Side-chain requirements for a nanobody against a DUF861 protein

A binding site made mostly of exposed strands poses a problem of mixed chemistry. Acidic and basic side chains lie among aromatic and aliphatic ones, so a binder must cover nonpolar surface while replacing the hydrogen bonds that polar groups would otherwise make with water. The DUF861 domain-containing protein from a Methylococcales bacterium presents such a site. All structures and binding outcomes described here are computational estimates, and none has been measured.

The target sequence is MSKITIEHNPSEERLNELGVSSWEIWEKEISKFPIDFDETECAYVLDGEILVTPKGEEPVRIVAGDLVSFHAGLDSQWEVVKPLRKHYSYAFPNGI

The starting nanobody (VHH) is EVQLVESGGGLVQAGGSLRLSCVASGISVRGKNIAWYRQPPGNERDWVATIGSANLYYADSVKGRFTVSRDNAKNTLYLQMNSLEPEDTATYYCWDIRRDIWGQGTLVTVSS

A model of the two together, with the target as the first chain:
């Protein structure tokens, strides 16, 4: 099973049901860094673009309007290609 | 309040060693992705190493010379720096990636 799940351009109703507007905000400038996950992070990208490369796999492109689950156990390299602004939450341990 | 405080910097001769500490308060370091960055005088902040939940990551420039570790009982991260070179001169910072919290830094000066 993929460690990254993406829902592209979910409806406003869907985002409201999840409570995305109340989730914390995270911003990051253009950069590259490794990161692993011991808890599933759900994120909704407001602006920017990242490439997330799971170890041993092809890069996954994530852009504004993407609702993403970075599932627990992900070992990845991140490249912020355009300055990123996203909501995030750890309230969904199995993802969305 | 969550804080990260670095210490252990100083003046050292080329070829020498230093161990930096990053003491956390207000959060546990257990299982967290925490990175070491450095900022050479007059330059941008560069990534050095990251201790993840299960994995260790190193920049190519420090592989084999630097080691990152975690002591959960002391709520502290360490950066062991060996075979230091003048190019390692910088202010070293620890950074909690998820909380976006930086320490204030500790200065390392490597003389030739």
């Amino acid at each position: 099973m993929s460690k990254i799940t993406i829902e592209h351009n979910p409806s406003e109703e869907r985002l409201n049901e999840l409570g995305v507007s109340s989730w914390e905000i995270w911003e990051k400038e253009i950069s590259k860094f490794p990161i692993d996950f011991d808890e599933t992070e759900c994120a909704y990208v407001l602006d920017g673009e990242i490439l997330v490369t799971p170890k041993g796999e092809e890069p996954v492109r994530i852009v504004a309007g993407d609702l993403v689950s970075f599932h627990a156990g992900l070992d990845s390299q991140w490249e912020v290609v355009k300055p990123l602004r996203k909501h995030y939450s750890y309230a969904f341990p199995n993802g969305i | 309040e969550v804080q990260l405080v670095e210490s252990g910097g100083g003046l050292v001769q080329a070829g020498g060693s230093l161990r930096l500490s990053c003491v956390a308060s207000g959060i546990s370091v257990r299982g967290k992705n925490i990175a070491w960055y450095r900022q050479p005088p007059g330059n941008e902040r560069d990534w050095v190493a990251t201790i993840g939940s299960a994995n260790l990551y190193y920049a190519d420039s420090v592989k084999g010379r630097f080691t990152v570790s975690r002591d959960n009982a002391k709520n502290t991260l360490y950066l062991q720096m060996n075979s230091l070179e003048p190019e390692d001169t910088a202010t070293y910072y620890c950074w909690d990636i998820r909380r976006d919290i930086w320490g204030q830094g500790t200065l390392v000066t490597v003389s030739s």

Residues are numbered sequentially along each chain, without an antibody numbering scheme.

The first variant of the nanobody is N33G+Y57G+I97A. In CDR1, Asn33 lies against target Ile35 and hydrogen-bonds to the backbone and side chain of Asp36. In CDR2, Tyr57 contacts target Pro34 and Asp75, while Ile97 in CDR3 only grazes target Trp26, Phe33, Pro34 and Ile35. The combination is predicted to diminish binding sharply. No reliable binding orientation emerges, perhaps because so much side-chain surface is removed at once.

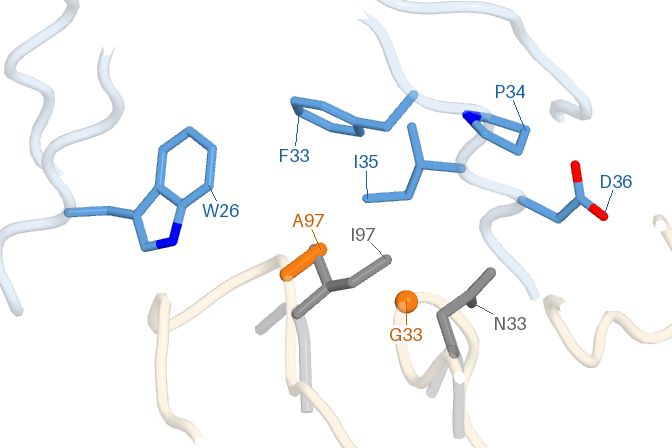
I97A and N33G are shown near target Trp26, Phe33, Pro34, Ile35 and Asp36, with old side chains in gray, new ones in orange and target residues in blue. Each close-up shows one of several predicted models, with close polar atoms joined by dashes; the description keeps to bonds found in a majority of the models.

N33Y+G52K enlarges both Asn33 and Gly52, a CDR2 residue in marginal contact with target Asp36. The calculation strongly disfavors the pair and cannot place the nanobody with confidence. Either bulky side chain could crowd the aspartate, and tyrosine is unlikely to reproduce the hydrogen bonds of a short amide.

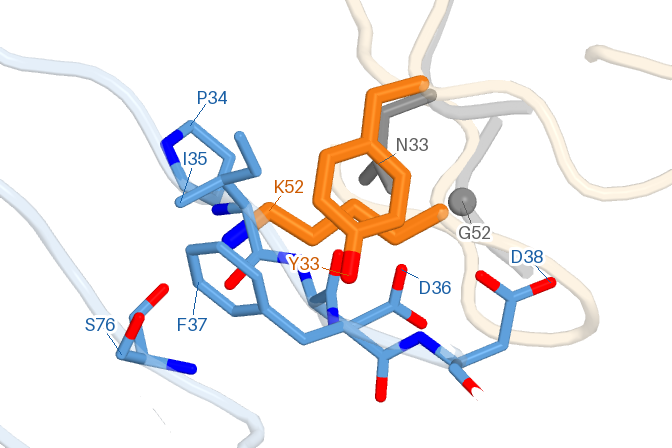
N33Y and G52K are superimposed on the earlier design's pose beside target Ile35, Asp36 and Asp38.

In G31K+G52N, side chains are added at two glycines that lightly touch target Asp38 and Asp36, respectively. Predicted binding is greatly diminished, and the geometry of the complex is uncertain. The loops may need the small size or backbone freedom of glycine, although the two positions cannot be separated here.

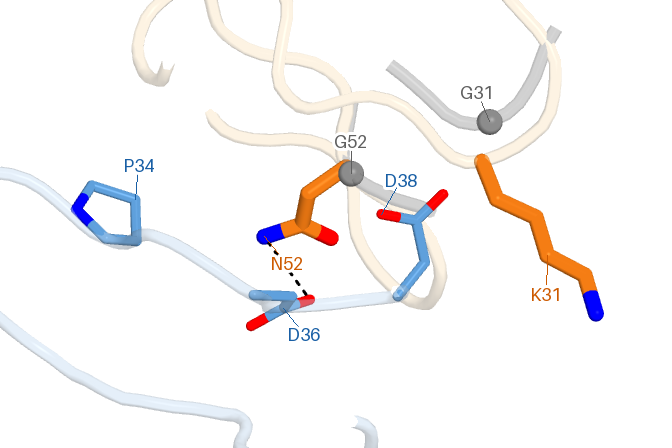
G52N and G31K appear with target Pro34, Asp36 and Asp38.

G31P+Y57F+R98D alters Gly31, removes the hydroxyl through which Tyr57 bonds to target Asp75, and reverses the charge of Arg98. This CDR3 arginine rests on target Phe37 and Tyr90, hydrogen-bonds to the latter and forms a salt bridge with Glu41. The variant is heavily disfavored by the calculation and has no dependable pose. Repulsion between the new aspartate and target Glu41 is one plausible contributor.

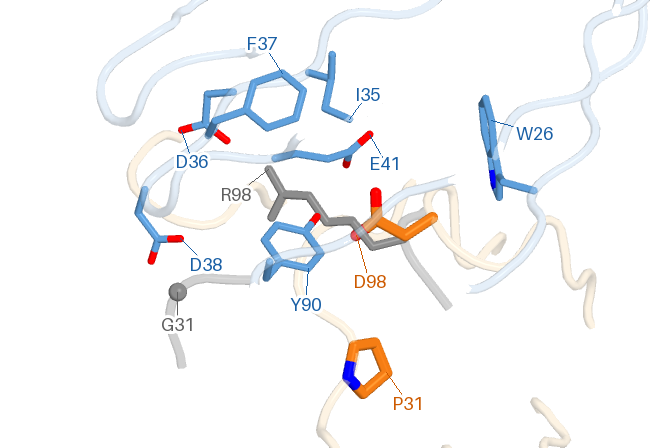
R98D and G31P are drawn with target Phe37, Asp38, Glu41 and Tyr90.

The single substitution S53K replaces a CDR2 serine that touches target Asp38 and bonds to Asp36 through both backbone and hydroxyl. It is predicted to diminish binding severely, leaving no well-defined complex. Although lysine complements the local charge, it probably cannot stand in for a short hydroxyl held close to the aspartate.

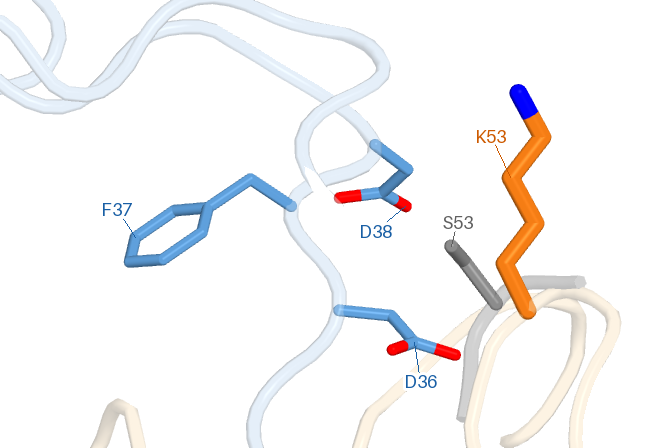
S53K is shown beside target Asp36, Phe37 and Asp38.

Y57K exchanges the tyrosine that covers target Pro34 and bonds to Asp75 for a flexible cation. The calculation strongly disfavors this change and finds no convincing placement. Aromatic rings stack well against proline, and a possible attraction to target Asp75 apparently does not compensate for losing the ring.

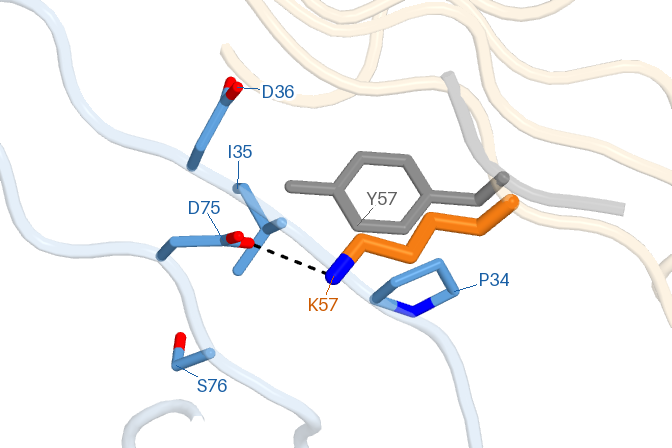
Y57K is shown among target Pro34, Asp36, Asp75 and Ser76.

N33L+S53G+N55T changes Asn33, Ser53 and Asn55, all of which hydrogen-bond to target Asp36. Computed binding is much diminished, with no trustworthy pose. Leucine and glycine have no side-chain donors, so the aspartate is probably left short of polar partners.

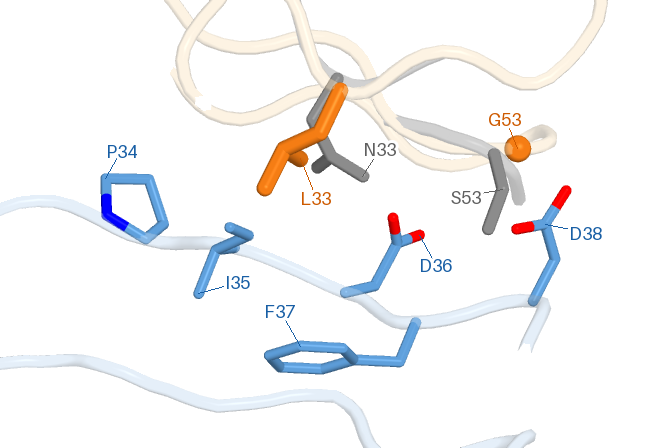
N33L and S53G are overlaid on the earlier design's pose near target Ile35, Asp36 and Asp38.

N33A+Y57V+I97S shortens the residues facing target Asp36 and Pro34, together with the loosely engaged Ile97. This set is strongly disfavored by the calculation. Its contacts cannot be assigned reliably, but the loss of both amide and ring is a reasonable explanation.

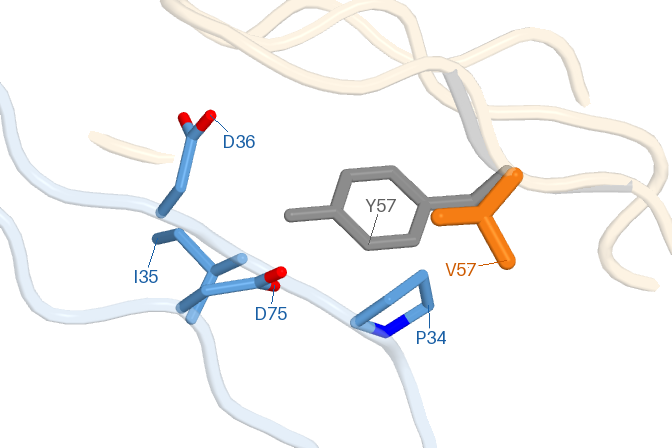
Y57V is placed on the earlier design's pose with target Pro34, Ile35, Asp36 and Asp75.

W95Q+R98K+D100N, also made from the starting design, is confined to CDR3. Trp95 lies against target Lys28, Arg98 engages target Phe37, Glu41 and Tyr90, and Asp100 has no persistent partner. Together the substitutions are predicted to boost binding, and this becomes the best design so far. Gln95 only brushes target Lys28, Lys98 settles against target Ile35 and Phe37 without the salt bridge, and Asn100 just reaches target Trp26 and Glu27. Removing a negative charge near Glu27 may help, as may the repacking at position 98, but no substitution can be credited alone.

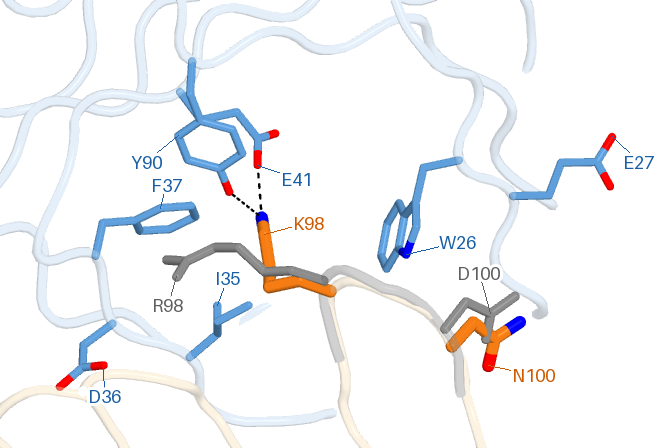
R98K and D100N appear with target Trp26, Glu27, Ile35, Phe37 and Glu41.

On this new background, G52S+K98H changes the glycine beside target Asp36 and the lysine lying on target Ile35 and Phe37. The calculation favors the pair, and both are carried forward. Ser52 touches and hydrogen-bonds to target Asp36, while His98 keeps the lysine's packing and adds bonds to the target's Asp36 backbone and Tyr90. Compact polar side chains seem to suit both positions.

The neighboring contacts also rearrange. Binder Ser53 gains a hydrogen bond to target Asp38, Asn55 to target Asp75, and Tyr57 to target Asp36. Meanwhile Asn33 loses its contact with target Ile35 and its bond to the Asp36 side chain, and the backbone of Ser53 releases that same aspartate.

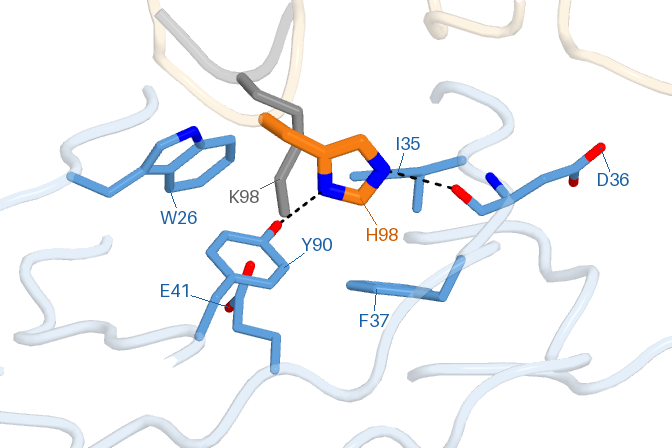
K98H is shown with target Ile35, Asp36, Phe37 and Tyr90.

S53K is now made in this design, where Ser53 hydrogen-bonds to target Asp38. Here it is predicted to boost binding, giving a new best design so far in which Lys53 lies against that aspartate. The same substitution was strongly disfavored in the starting design. A likely explanation is that Ser52 has taken over the bond to target Asp36, freeing position 53 to bring a positive charge to an acidic patch, although no salt bridge is modelled.

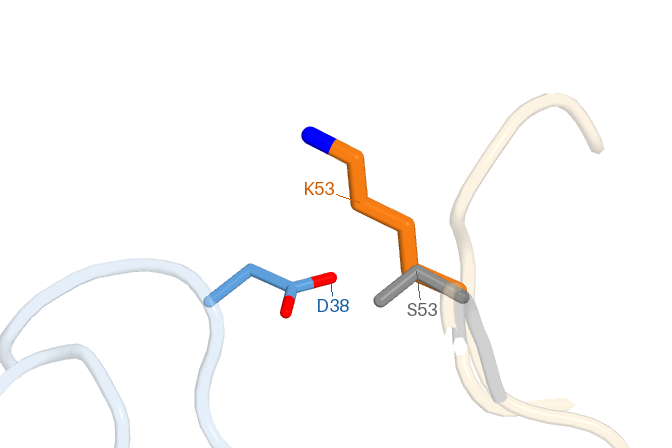
S53K is drawn next to target Asp38.

With Lys53 retained, R99P replaces a CDR3 arginine that leans on target Tyr90. Predicted binding is sharply diminished. Pro99 makes only glancing contact with target Trp26 and Tyr88, and the adjacent His98 leaves target Ile35, Phe37 and the Asp36 backbone for Trp26 and Glu41. Binder Asn33 regains target Ile35, but the lost arginine packing and a loop reshaped by proline probably outweigh this.

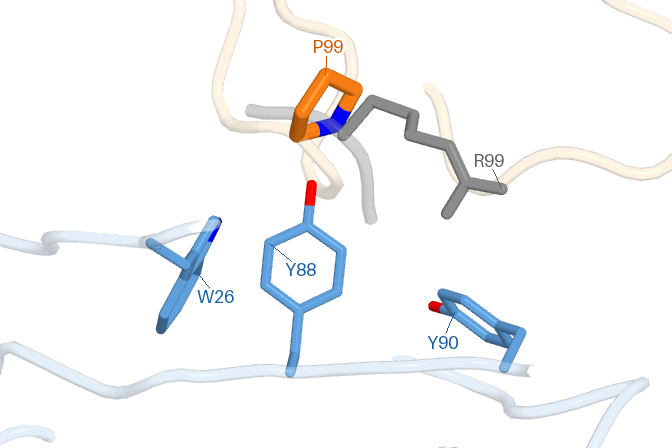
R99P is shown near target Trp26, Tyr88 and Tyr90.

G31K+S52N+K53N alters Ser52, bonded to target Asp36, along with Gly31 and Lys53, which respectively skim and rest against target Asp38. The calculation strongly disfavors the variant and yields no secure orientation. Asparagine may be too large for the serine's place, but both variants containing Asn52 also carry Lys31, so the cause remains open.

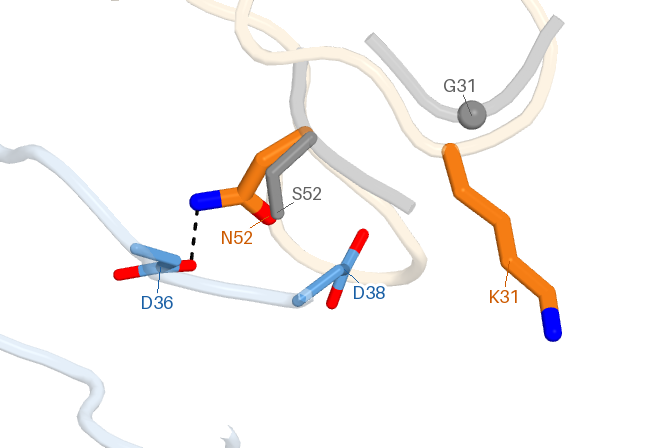
S52N and G31K appear beside target Asp36 and Asp38.

G31K+R99V changes the glycine near target Asp38 and the arginine on target Tyr90. It is predicted to diminish binding greatly. Lys31 scarcely reaches target Glu39, Val99 contacts target Tyr88 instead of Tyr90, and Ile97 gains packing against target Phe33. As with proline, position 99 gives up target Tyr90, which suggests that this contact matters, though Lys31 may share responsibility.

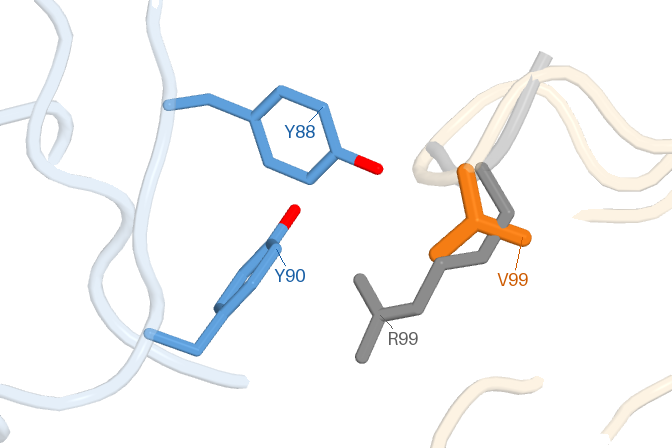
R99V is drawn with target Tyr88 and Tyr90.

H98F+N100V makes two CDR3 positions nonpolar. His98 sits on target Ile35 and Phe37 and bonds to Tyr90 and the Asp36 backbone, while Asn100 by now rests on target Trp26 and bonds to the Glu27 backbone. The pair is heavily disfavored by the calculation, with no reliable complex. Neither new side chain can hydrogen-bond, so packing alone appears insufficient.

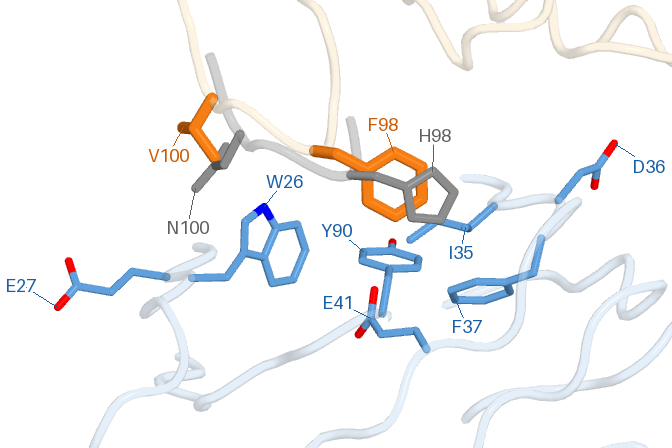
H98F and N100V are shown with target Trp26, Glu27, Asp36, Phe37 and Tyr90.

Y57A+H98F+N100E changes the same CDR3 residues and truncates Tyr57, which now covers target Pro34 and bonds to Asp36. Modelled binding is severely diminished and the pose is unresolved. Plausible causes include the missing tyrosine ring, the lost histidine bonds and a negative charge returning near target Glu27.

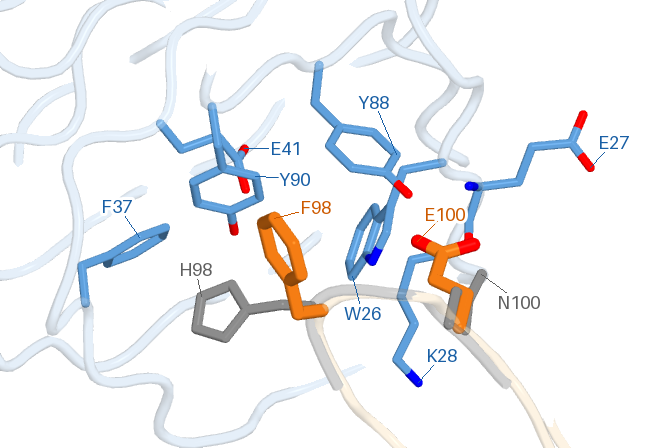
H98F and N100E are superimposed on the earlier design's pose near target Trp26, Glu27, Phe37 and Tyr90.

N33S+Y57V+R99G shortens a residue in each CDR: Asn33 on the target's Asp36 backbone, Tyr57 on target Pro34 and Asp36, and Arg99 on target Tyr90. The calculation disfavors it by a wide margin. No placement is convincing, possibly because all three loops lose support together.

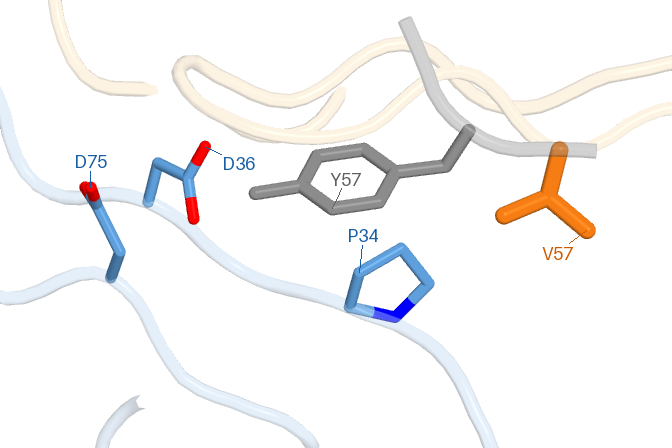
Y57V is shown with target Pro34, Asp36 and Asp75.

The best design overall carries G52S+S53K+W95Q+R98H+D100N. It is predicted to boost binding greatly over the starting nanobody, and its interface is modelled with confidence.

Its sequence is EVQLVESGGGLVQAGGSLRLSCVASGISVRGKNIAWYRQPPGNERDWVATISKANLYYADSVKGRFTVSRDNAKNTLYLQMNSLEPEDTATYYCQDIHRNIWGQGTLVTVSS

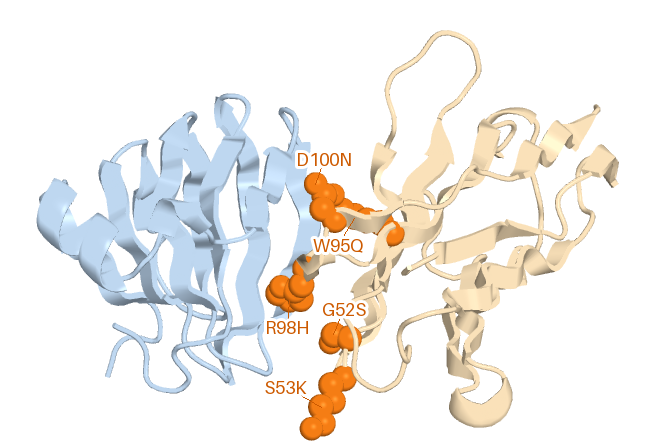
The whole final complex is shown with the target in pale blue, the binder in pale orange and the side chains that differ from the start as orange spheres.

For this target, the predictions favor a binder that surrounds target Asp36 with hydrogen-bonding groups: Ser52, Asn55 and Tyr57 for its side chain, and Asn33 and His98 for its backbone. They also favor an aromatic ring at binder position 57 over target Pro34. In the modelled framework, Trp47 covers target Phe33 and Pro34, and Tyr37 bonds to target Lys28. Lysine at position 53 suits target Asp38, but apparently only once other residues satisfy Asp36.

In CDR3, the favored arrangement combines packing with polarity. Ile97 and a histidine at 98 cover target Ile35, with the histidine also reaching Phe37 and Tyr90. An arginine at 99 lies on target Tyr90, and a neutral amide at 100 meets target Trp26 and Glu27. The calculation disfavors lysine at 57 and proline at 99 individually. On the less direct evidence of combined substitutions, it also disfavors replacing Gly31 or Asn33, going larger than serine at 52, shortening Arg99, and placing acidic or purely nonpolar side chains at 98 and 100.